# Designing a minibinder against a Luteibacter universal stress protein

The target is a universal stress protein from Luteibacter.

Target sequence: MKILIAIDGSATSLRALRFVLRHQVPAEGAQLTLIHVDAPLNGHIASYLDEASMAAYHARNGSAAMRRARTVLREADVPHGEVFRIGDAADEIASVAGRGRFDMIAMGSHGRGAVGSVLLGSVVRKVLERSKVPVVVVR

Starting binder sequence: MIKEKEAKVKIKKKYIAVTLKSKDGEEEVSAIAPLKKKTPDGTLNVKIKVSEDDGEEVVSDEVDEVLAGLKKEFKKVHKLAAKFFKFLD

Backbone model:
Amino acid sequence: MKILIAIDGSATSLRALRFVLRHQVPAEGAQLTLIHVDAPLNGHIASYLDEASMAAYHARNGSAAMRRARTVLREADVPHGEVFRIGDAADEIASVAGRGRFDMIAMGSHGRGAVGSVLLGSVVRKVLERSKVPVVVVR
Amino acid sequence: MIKEKEAKVKIKKKYIAVTLKSKDGEEEVSAIAPLKKKTPDGTLNVKIKVSEDDGEEVVSDEVDEVLAGLKKEFKKVHKLAAKFFKFLD
């Protein structure tokens, strides 16, 4: 089973990772891939930076977002892949999940409401609109 | 071994979701899949059977009647969620 786990550095995304580890690992043949999608720099700010400076900015953000997730996986002795993208989170997550032929996308949610409530995050809703890959939301 | 779990099945516009909560309410998981066709909104509380054995699929008879025409999509989300459900108390 190929699992794409959306990571943004929040406690919510980390809860989703821990839930997957507790319930799917050491599941037979489970393949874990973390994805972080960094927002593009504001166009005004980007006009003042060269390409190397923009790359360093995004690399720093990606490393910070992944730091706690990497620690969790290292302590659990669980191998994983990592995917880093710059763009719209829902577009990139849906694209990677489809092109990578993932079986599911794991995401955290901030709300305590039922699916389809106001508390269902906008990224989850947009991924569902753009992807045929099922989403597992962990609260 | 087969366990019964309480689940909420929700249909909203273009998706179907199966939600399970742990008995203490501390954990909640929802498996959500898009629907290819527009379906009326609805919510159903059901008891579903969850196998602890790998590869065994468990289908709730109660759900079949309410989800007429959505069996394929329900089976998809139920199969995915069942891998998490067997560890919820």

All structures and effects described here come from computation, not from experiment.

## The binder's helix and third strand

Round 1. What does the mutation F87K in the binder's helix do?

Prediction: It is predicted to weaken binding. Binder F87 rests against target H23, whereas the lysine variant cannot be placed reliably on the target. A positive charge may suit this spot poorly. The starting design remains the current lead.

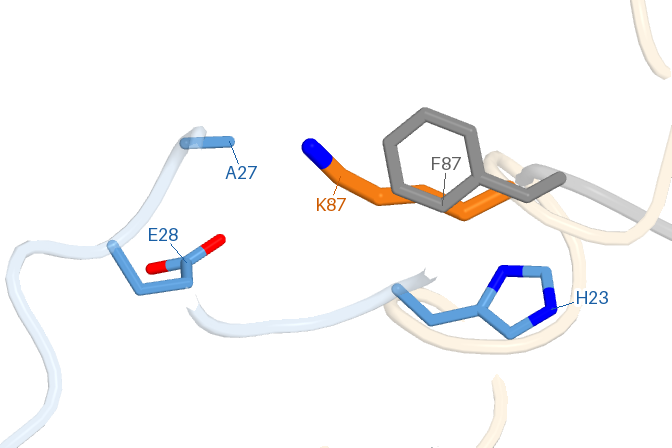
F87K near target H23, A27 and E28, with the old side chain in gray, the new one in orange and target residues in blue. Here and below, any dashes link polar atoms that lie close in one sampled model; the text goes by what most predictions agree on, which may be fewer bonds.

Round 2. How does E28W, in the binder's third strand, fare?

Prediction: Computed binding goes down. Binder E28 forms both a backbone hydrogen bond and a salt bridge with target R139. Tryptophan cannot pair with that positive charge, which may be why the variant has no clear binding position.

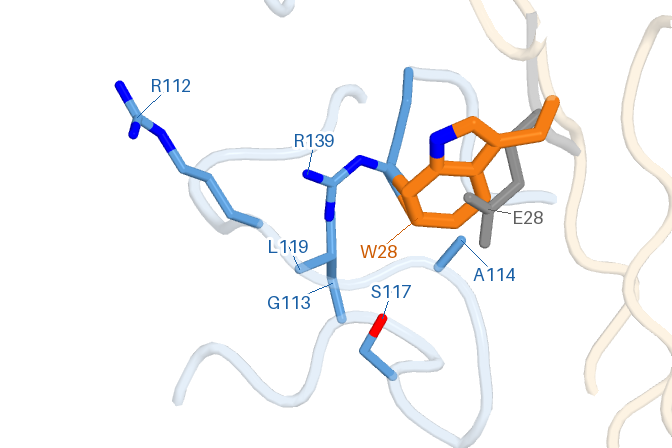
E28W near target R112, G113 and R139.

Round 3. What follows from combining F87I and L88Q at the end of the helix?

Prediction: The pair is predicted to be damaging. Binder F87 and L88 lie against target H23 and F19, respectively, and the new contacts are uncertain. Polar glutamine may cover F19 less well than leucine, but the two effects cannot be separated.

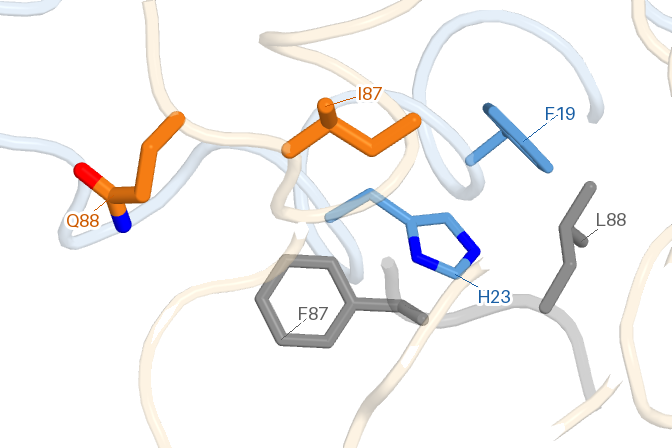
F87I and L88Q, overlaid on the current lead's pose, with target F19 and H23.

## Around target F19, R22 and R139

Round 4. What happens with E27R, in the loop before the third strand?

Prediction: Predicted affinity falls. Binder E27 touches target F19 and forms a salt bridge with target R22. No dependable complex emerges for the variant, plausibly because arginine turns that attraction into repulsion.

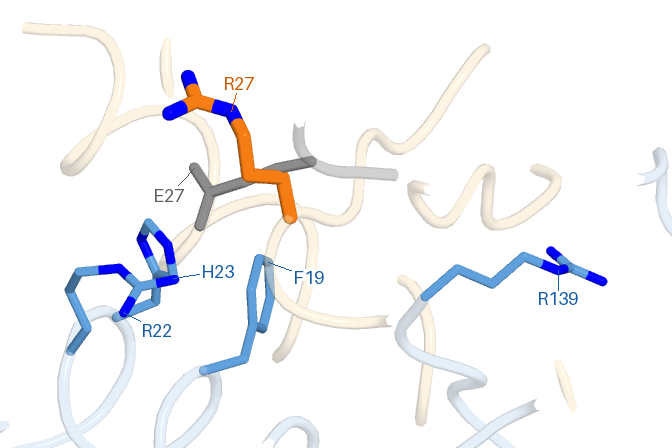
E27R, overlaid on the current lead's pose, with target F19, R22, H23 and R139.

Round 5. What is the effect of V29L in the third strand?

Prediction: It is predicted to weaken binding. Binder V29 sits against target F19, while the leucine variant's placement is unresolved. Both residues are hydrophobic, so shape may matter: valine is shorter, and its branching near the backbone suits a strand.

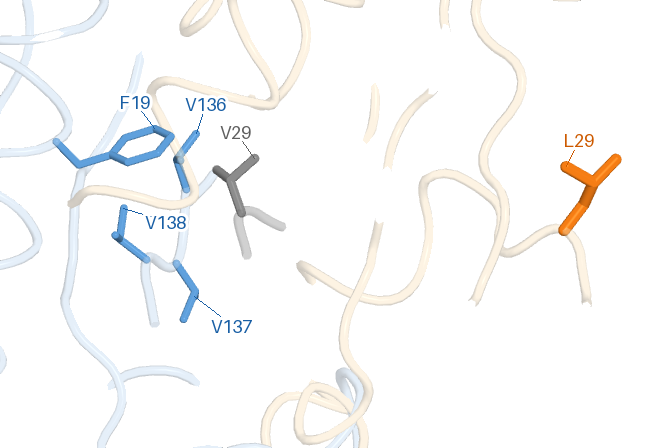
V29L, overlaid on the current lead's pose, with target F19, V136, V137 and V138.

Round 6. How do E27G, K83Y and F84I fare together?

Prediction: Computed binding goes down, and the new contacts cannot be assigned. Glycine removes the charge that pairs with target R22, and tyrosine replaces a lysine lying against target M1 and Q24. Isoleucine replaces a ring nestled among target F19, H23, Q24 and V136. Any of these changes could contribute.

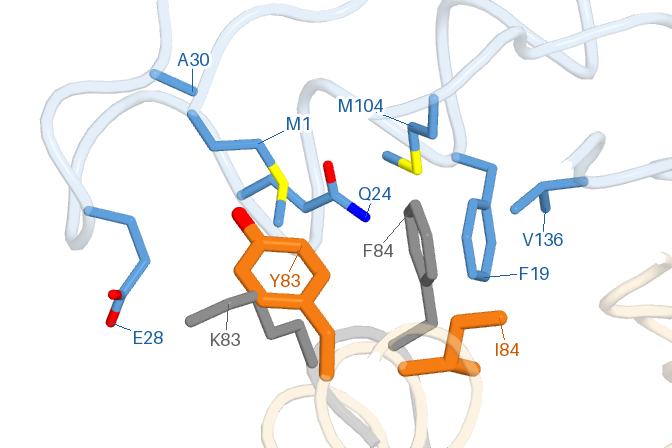
F84I and K83Y near target M1, F19, Q24, M104 and V136.

Round 7. What does E28W do alongside F87Y?

Prediction: Predicted affinity falls, with no trustworthy model of the complex. Tyrosine keeps an aromatic ring at the position facing target H23, but tryptophan removes the charge partner of target R139. Given round 2, E28W may be explanation enough.

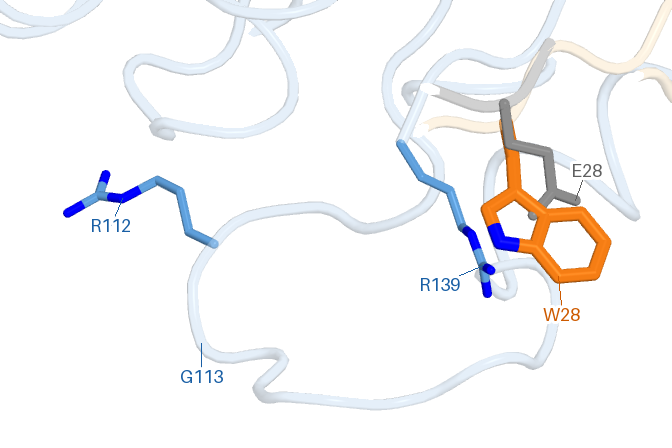
E28W near target R112, G113 and R139.

Round 8. What comes of E28K with the helix mutations K76I and L80Y?

Prediction: The set is predicted to be damaging, and its binding geometry is unclear. In the current lead, binder K76 and L80 meet target P134, and L80 also reaches target M104. Tyrosine might crowd that patch, or binder K28 might repel target R139. The starting design is still the current lead.

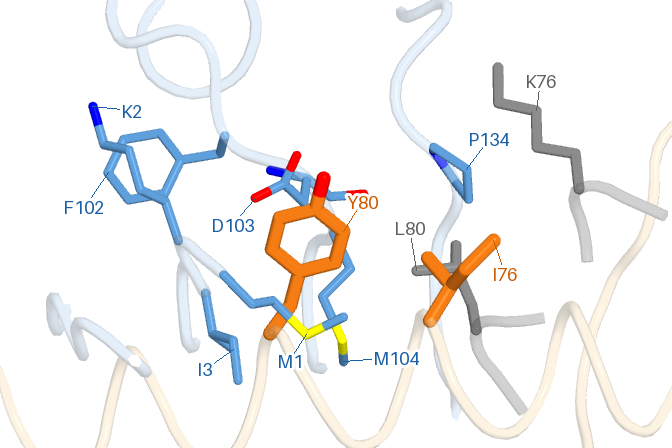
L80Y and K76I, overlaid on the current lead's pose, with target M1, M104 and P134.

## The second strand and its neighboring loop

Round 9. How does the design respond to V18I in the second strand?

Prediction: Computed binding goes up. Neither valine nor isoleucine makes lasting contact with the target here, so the contacts do not explain the gain. The extra carbon may improve packing within the binder. V18I is carried forward in the current lead.

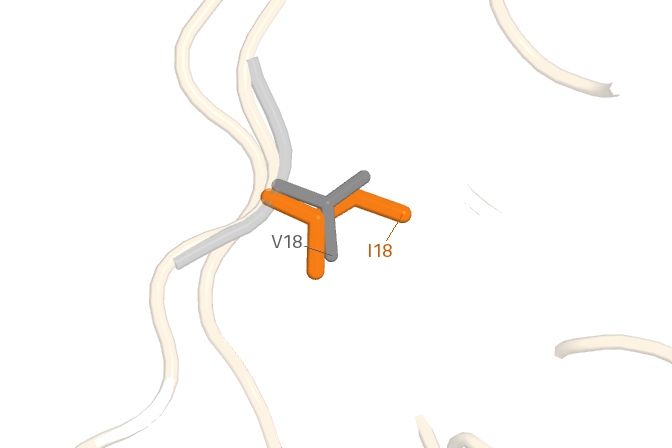
V18I, with no target residue near enough to be drawn.

Round 10. What happens when K14N in the loop and K83L in the helix are added?

Prediction: Together they are predicted to strengthen binding. Binder K14 forms a salt bridge with target E129 in the current lead, whereas N14 only grazes that residue. Binder position 83 meets target M1 before and after. Leucine may be a better partner for the nonpolar methionine, but neither mutation is tested alone. Both join the current lead.

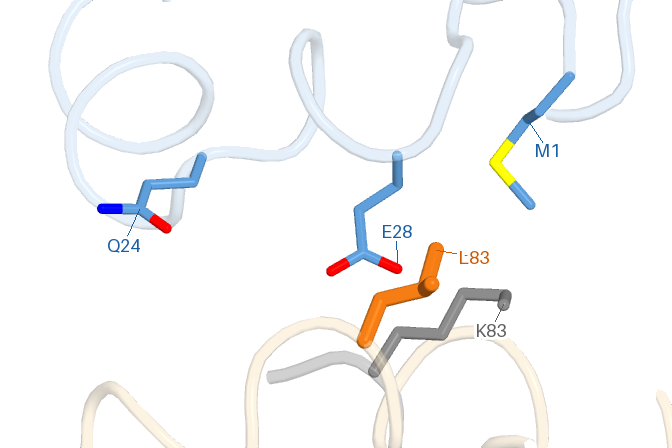
K83L near target M1, Q24 and E28.

## Along target K132 to R139 and beside H23

Round 11. What is the result of A31P in the third strand with F84L and K86M in the helix?

Prediction: Predicted affinity falls sharply, and the variant has no settled position on the target. Binder A31 lightly touches target V135 and V136, and binder K86 brushes target H23. Binder F84 fits among target F19, H23, V25, M104 and V136. Leucine may fill that pocket less well, and proline, which lacks a backbone NH, may distort the strand.

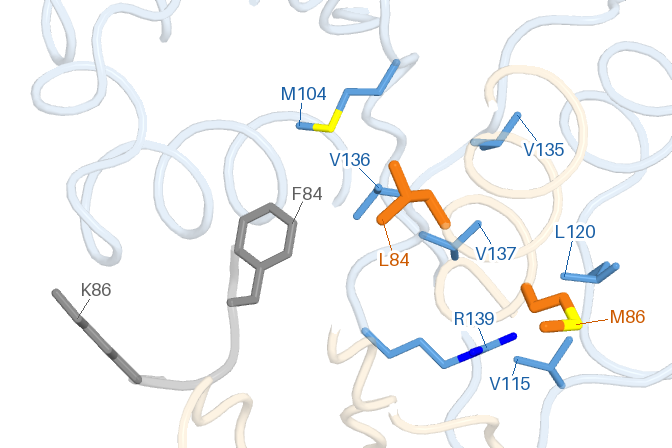
F84L and K86M, overlaid on the current lead's pose, with target M104, V135, V136 and V137.

Round 12. How do A31L and P34M, both in the third strand, fare?

Prediction: They are predicted to be severely damaging. Binder A31 skims target V135 and V136, and binder P34 lies against target L128 and K132. The replacements' contacts cannot be modelled reliably. Leucine may be too bulky at position 31, or proline's rigid ring may matter at position 34.

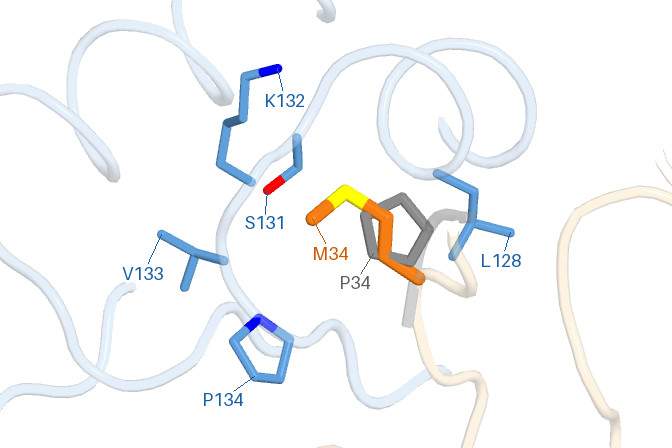
P34M near target L128, S131, K132, V133 and P134.

Round 13. What does A17F in the second strand do together with E28W?

Prediction: Computed binding goes down steeply, leaving no credible bound arrangement. Binder A17 has no persistent target contact in the current lead, and E28W again removes the charge facing target R139. A large ring at position 17 could add strain, but its share is unknown.

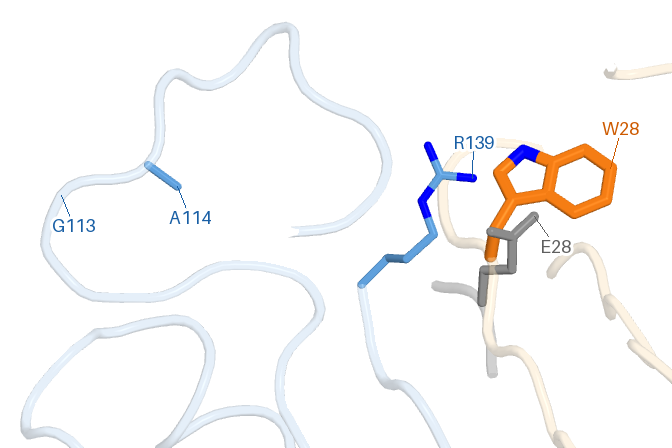
E28W near target G113, A114 and R139.

Round 14. What does F84L do on its own?

Prediction: It is predicted to weaken binding. Leucine keeps the contacts with target F19 and V136 but loses those with H23, V25 and M104, suggesting that the pocket needs the breadth of the ring. The loss is smaller than in round 11, so A31P, K86M or both probably add to the damage there. The round 10 design remains the current lead.

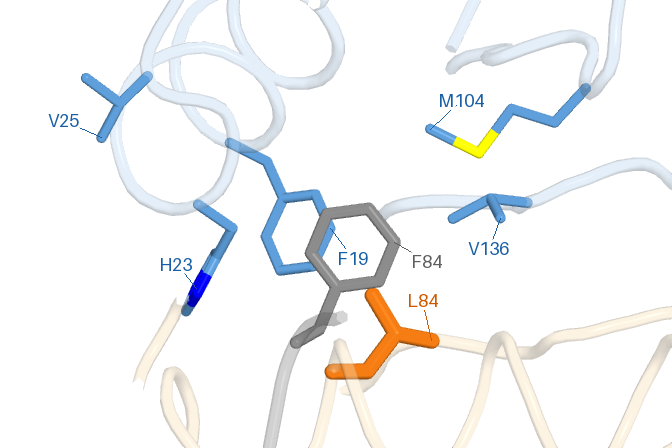
F84L among target F19, H23, V25, M104 and V136.

Round 15. What follows from A33Q in the third strand with F85V and F87G in the helix?

Prediction: The combination is predicted to be advantageous. Binder A33 rests on target P134, while Q33 only brushes K132 and P134. Binder position 85 has no lasting target contact either way. G87 gives up F87's packing against target F19 and H23 and its backbone hydrogen bond to H23, keeping only a faint touch there.

Elsewhere, binder P34 gains contacts with target S131 and V133, and binder L88 gains one with target F19. The binder may be settling into a better overall fit, though no single mutation can take the credit. All three enter the current lead.

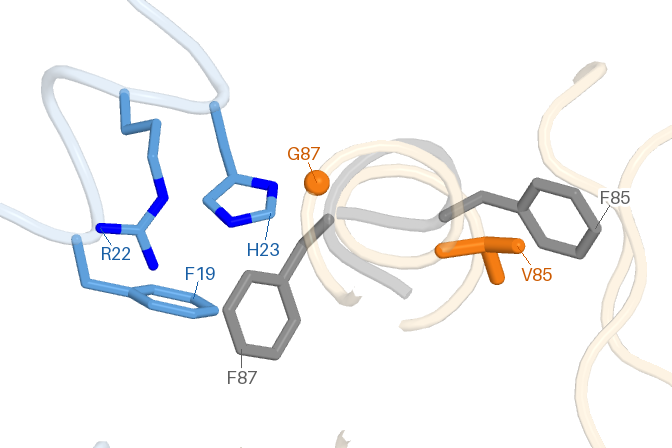
F87G and F85V near target F19, R22 and H23.

## Near target G116, R22 and R139

Round 16. What is the effect of K21V in the second strand?

Prediction: Predicted affinity rises. Binder K21 scarcely reaches target G116, and V21 makes no consistent contact, so the interface offers no clear explanation. Valine's preference for strands may steady the binder. The current lead now includes K21V.

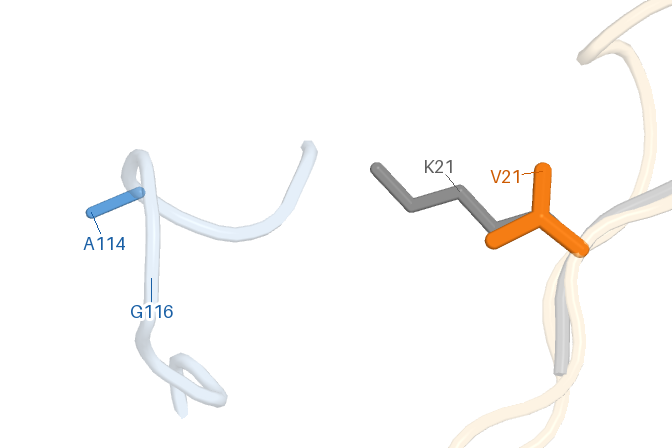
K21V near target A114 and G116.

Round 17. How do E27L, E28S and G87D fare together?

Prediction: Computed binding goes down. Binder L27 touches target F19 but loses the salt bridge to R22. Binder S28 keeps the backbone hydrogen bond to target R139 but loses the salt bridge and packing. Binder D87 gains hydrogen bonds with target R22 and H23 and leans on H23, while binder F84 loses contact with target Q24. The lost charge pairs may outweigh the gains, and these mutations are not kept.

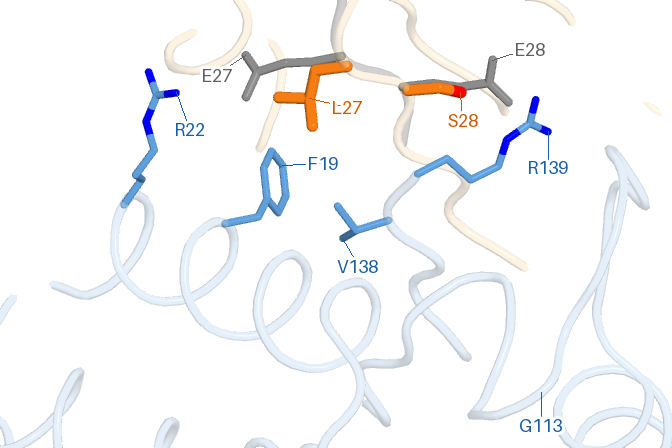
E28S and E27L near target F19, R22 and R139.

## What this target wants from a binder

The best design is the one from round 16, carrying K14N, V18I, K21V, A33Q, K83L, F85V and F87G. Its predicted binding is far stronger than that of the starting design.

Final binder sequence: MIKEKEAKVKIKKNYIAITLVSKDGEEEVSAIQPLKKKTPDGTLNVKIKVSEDDGEEVVSDEVDEVLAGLKKEFKKVHKLAALFVKGLD

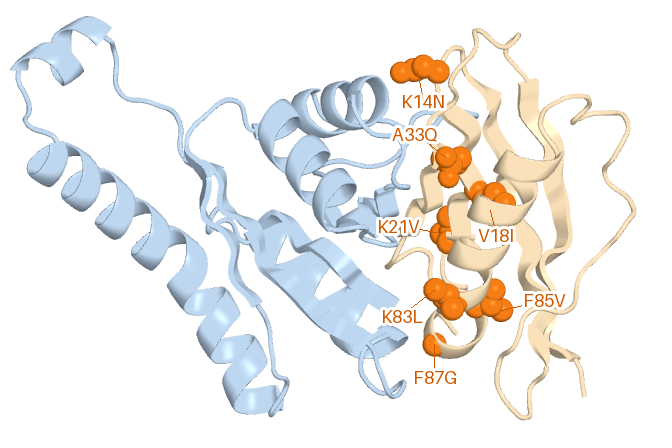
The whole final complex, with the target in pale blue, the binder in pale orange and side chains that differ from the start as orange spheres.

The predictions favor a binder strand that pairs with the target's, with backbone hydrogen bonds from binder E28, S30 and I32 to target R139, V137 and V135, respectively. They favor glutamate at binder positions 27 and 28, opposite target R22 and R139, and compact valine at position 29 against target F19. Binder Y15 and I32 cover target L120 and L128, and binder P34 fits against target L128 and S131 to V133, although none of these three is varied alone.

On the helix, the models prefer phenylalanine at position 84, among target F19, H23, Q24 and V136. Binder L83 and L88 flank it, meeting target M1 and F19, respectively. Position 87 can do without its ring, at least alongside A33Q and F85V. Branched nonpolar residues at binder positions 18 and 21 also raise predicted affinity without steady target contact.

The predictions argue against arginine at binder position 27, tryptophan at 28, leucine at 29 or 84, and lysine at 87. Other replacements of the two glutamates, proline or leucine at 31, methionine at 34 and phenylalanine at 17 also look risky, though that evidence comes only from combined mutations.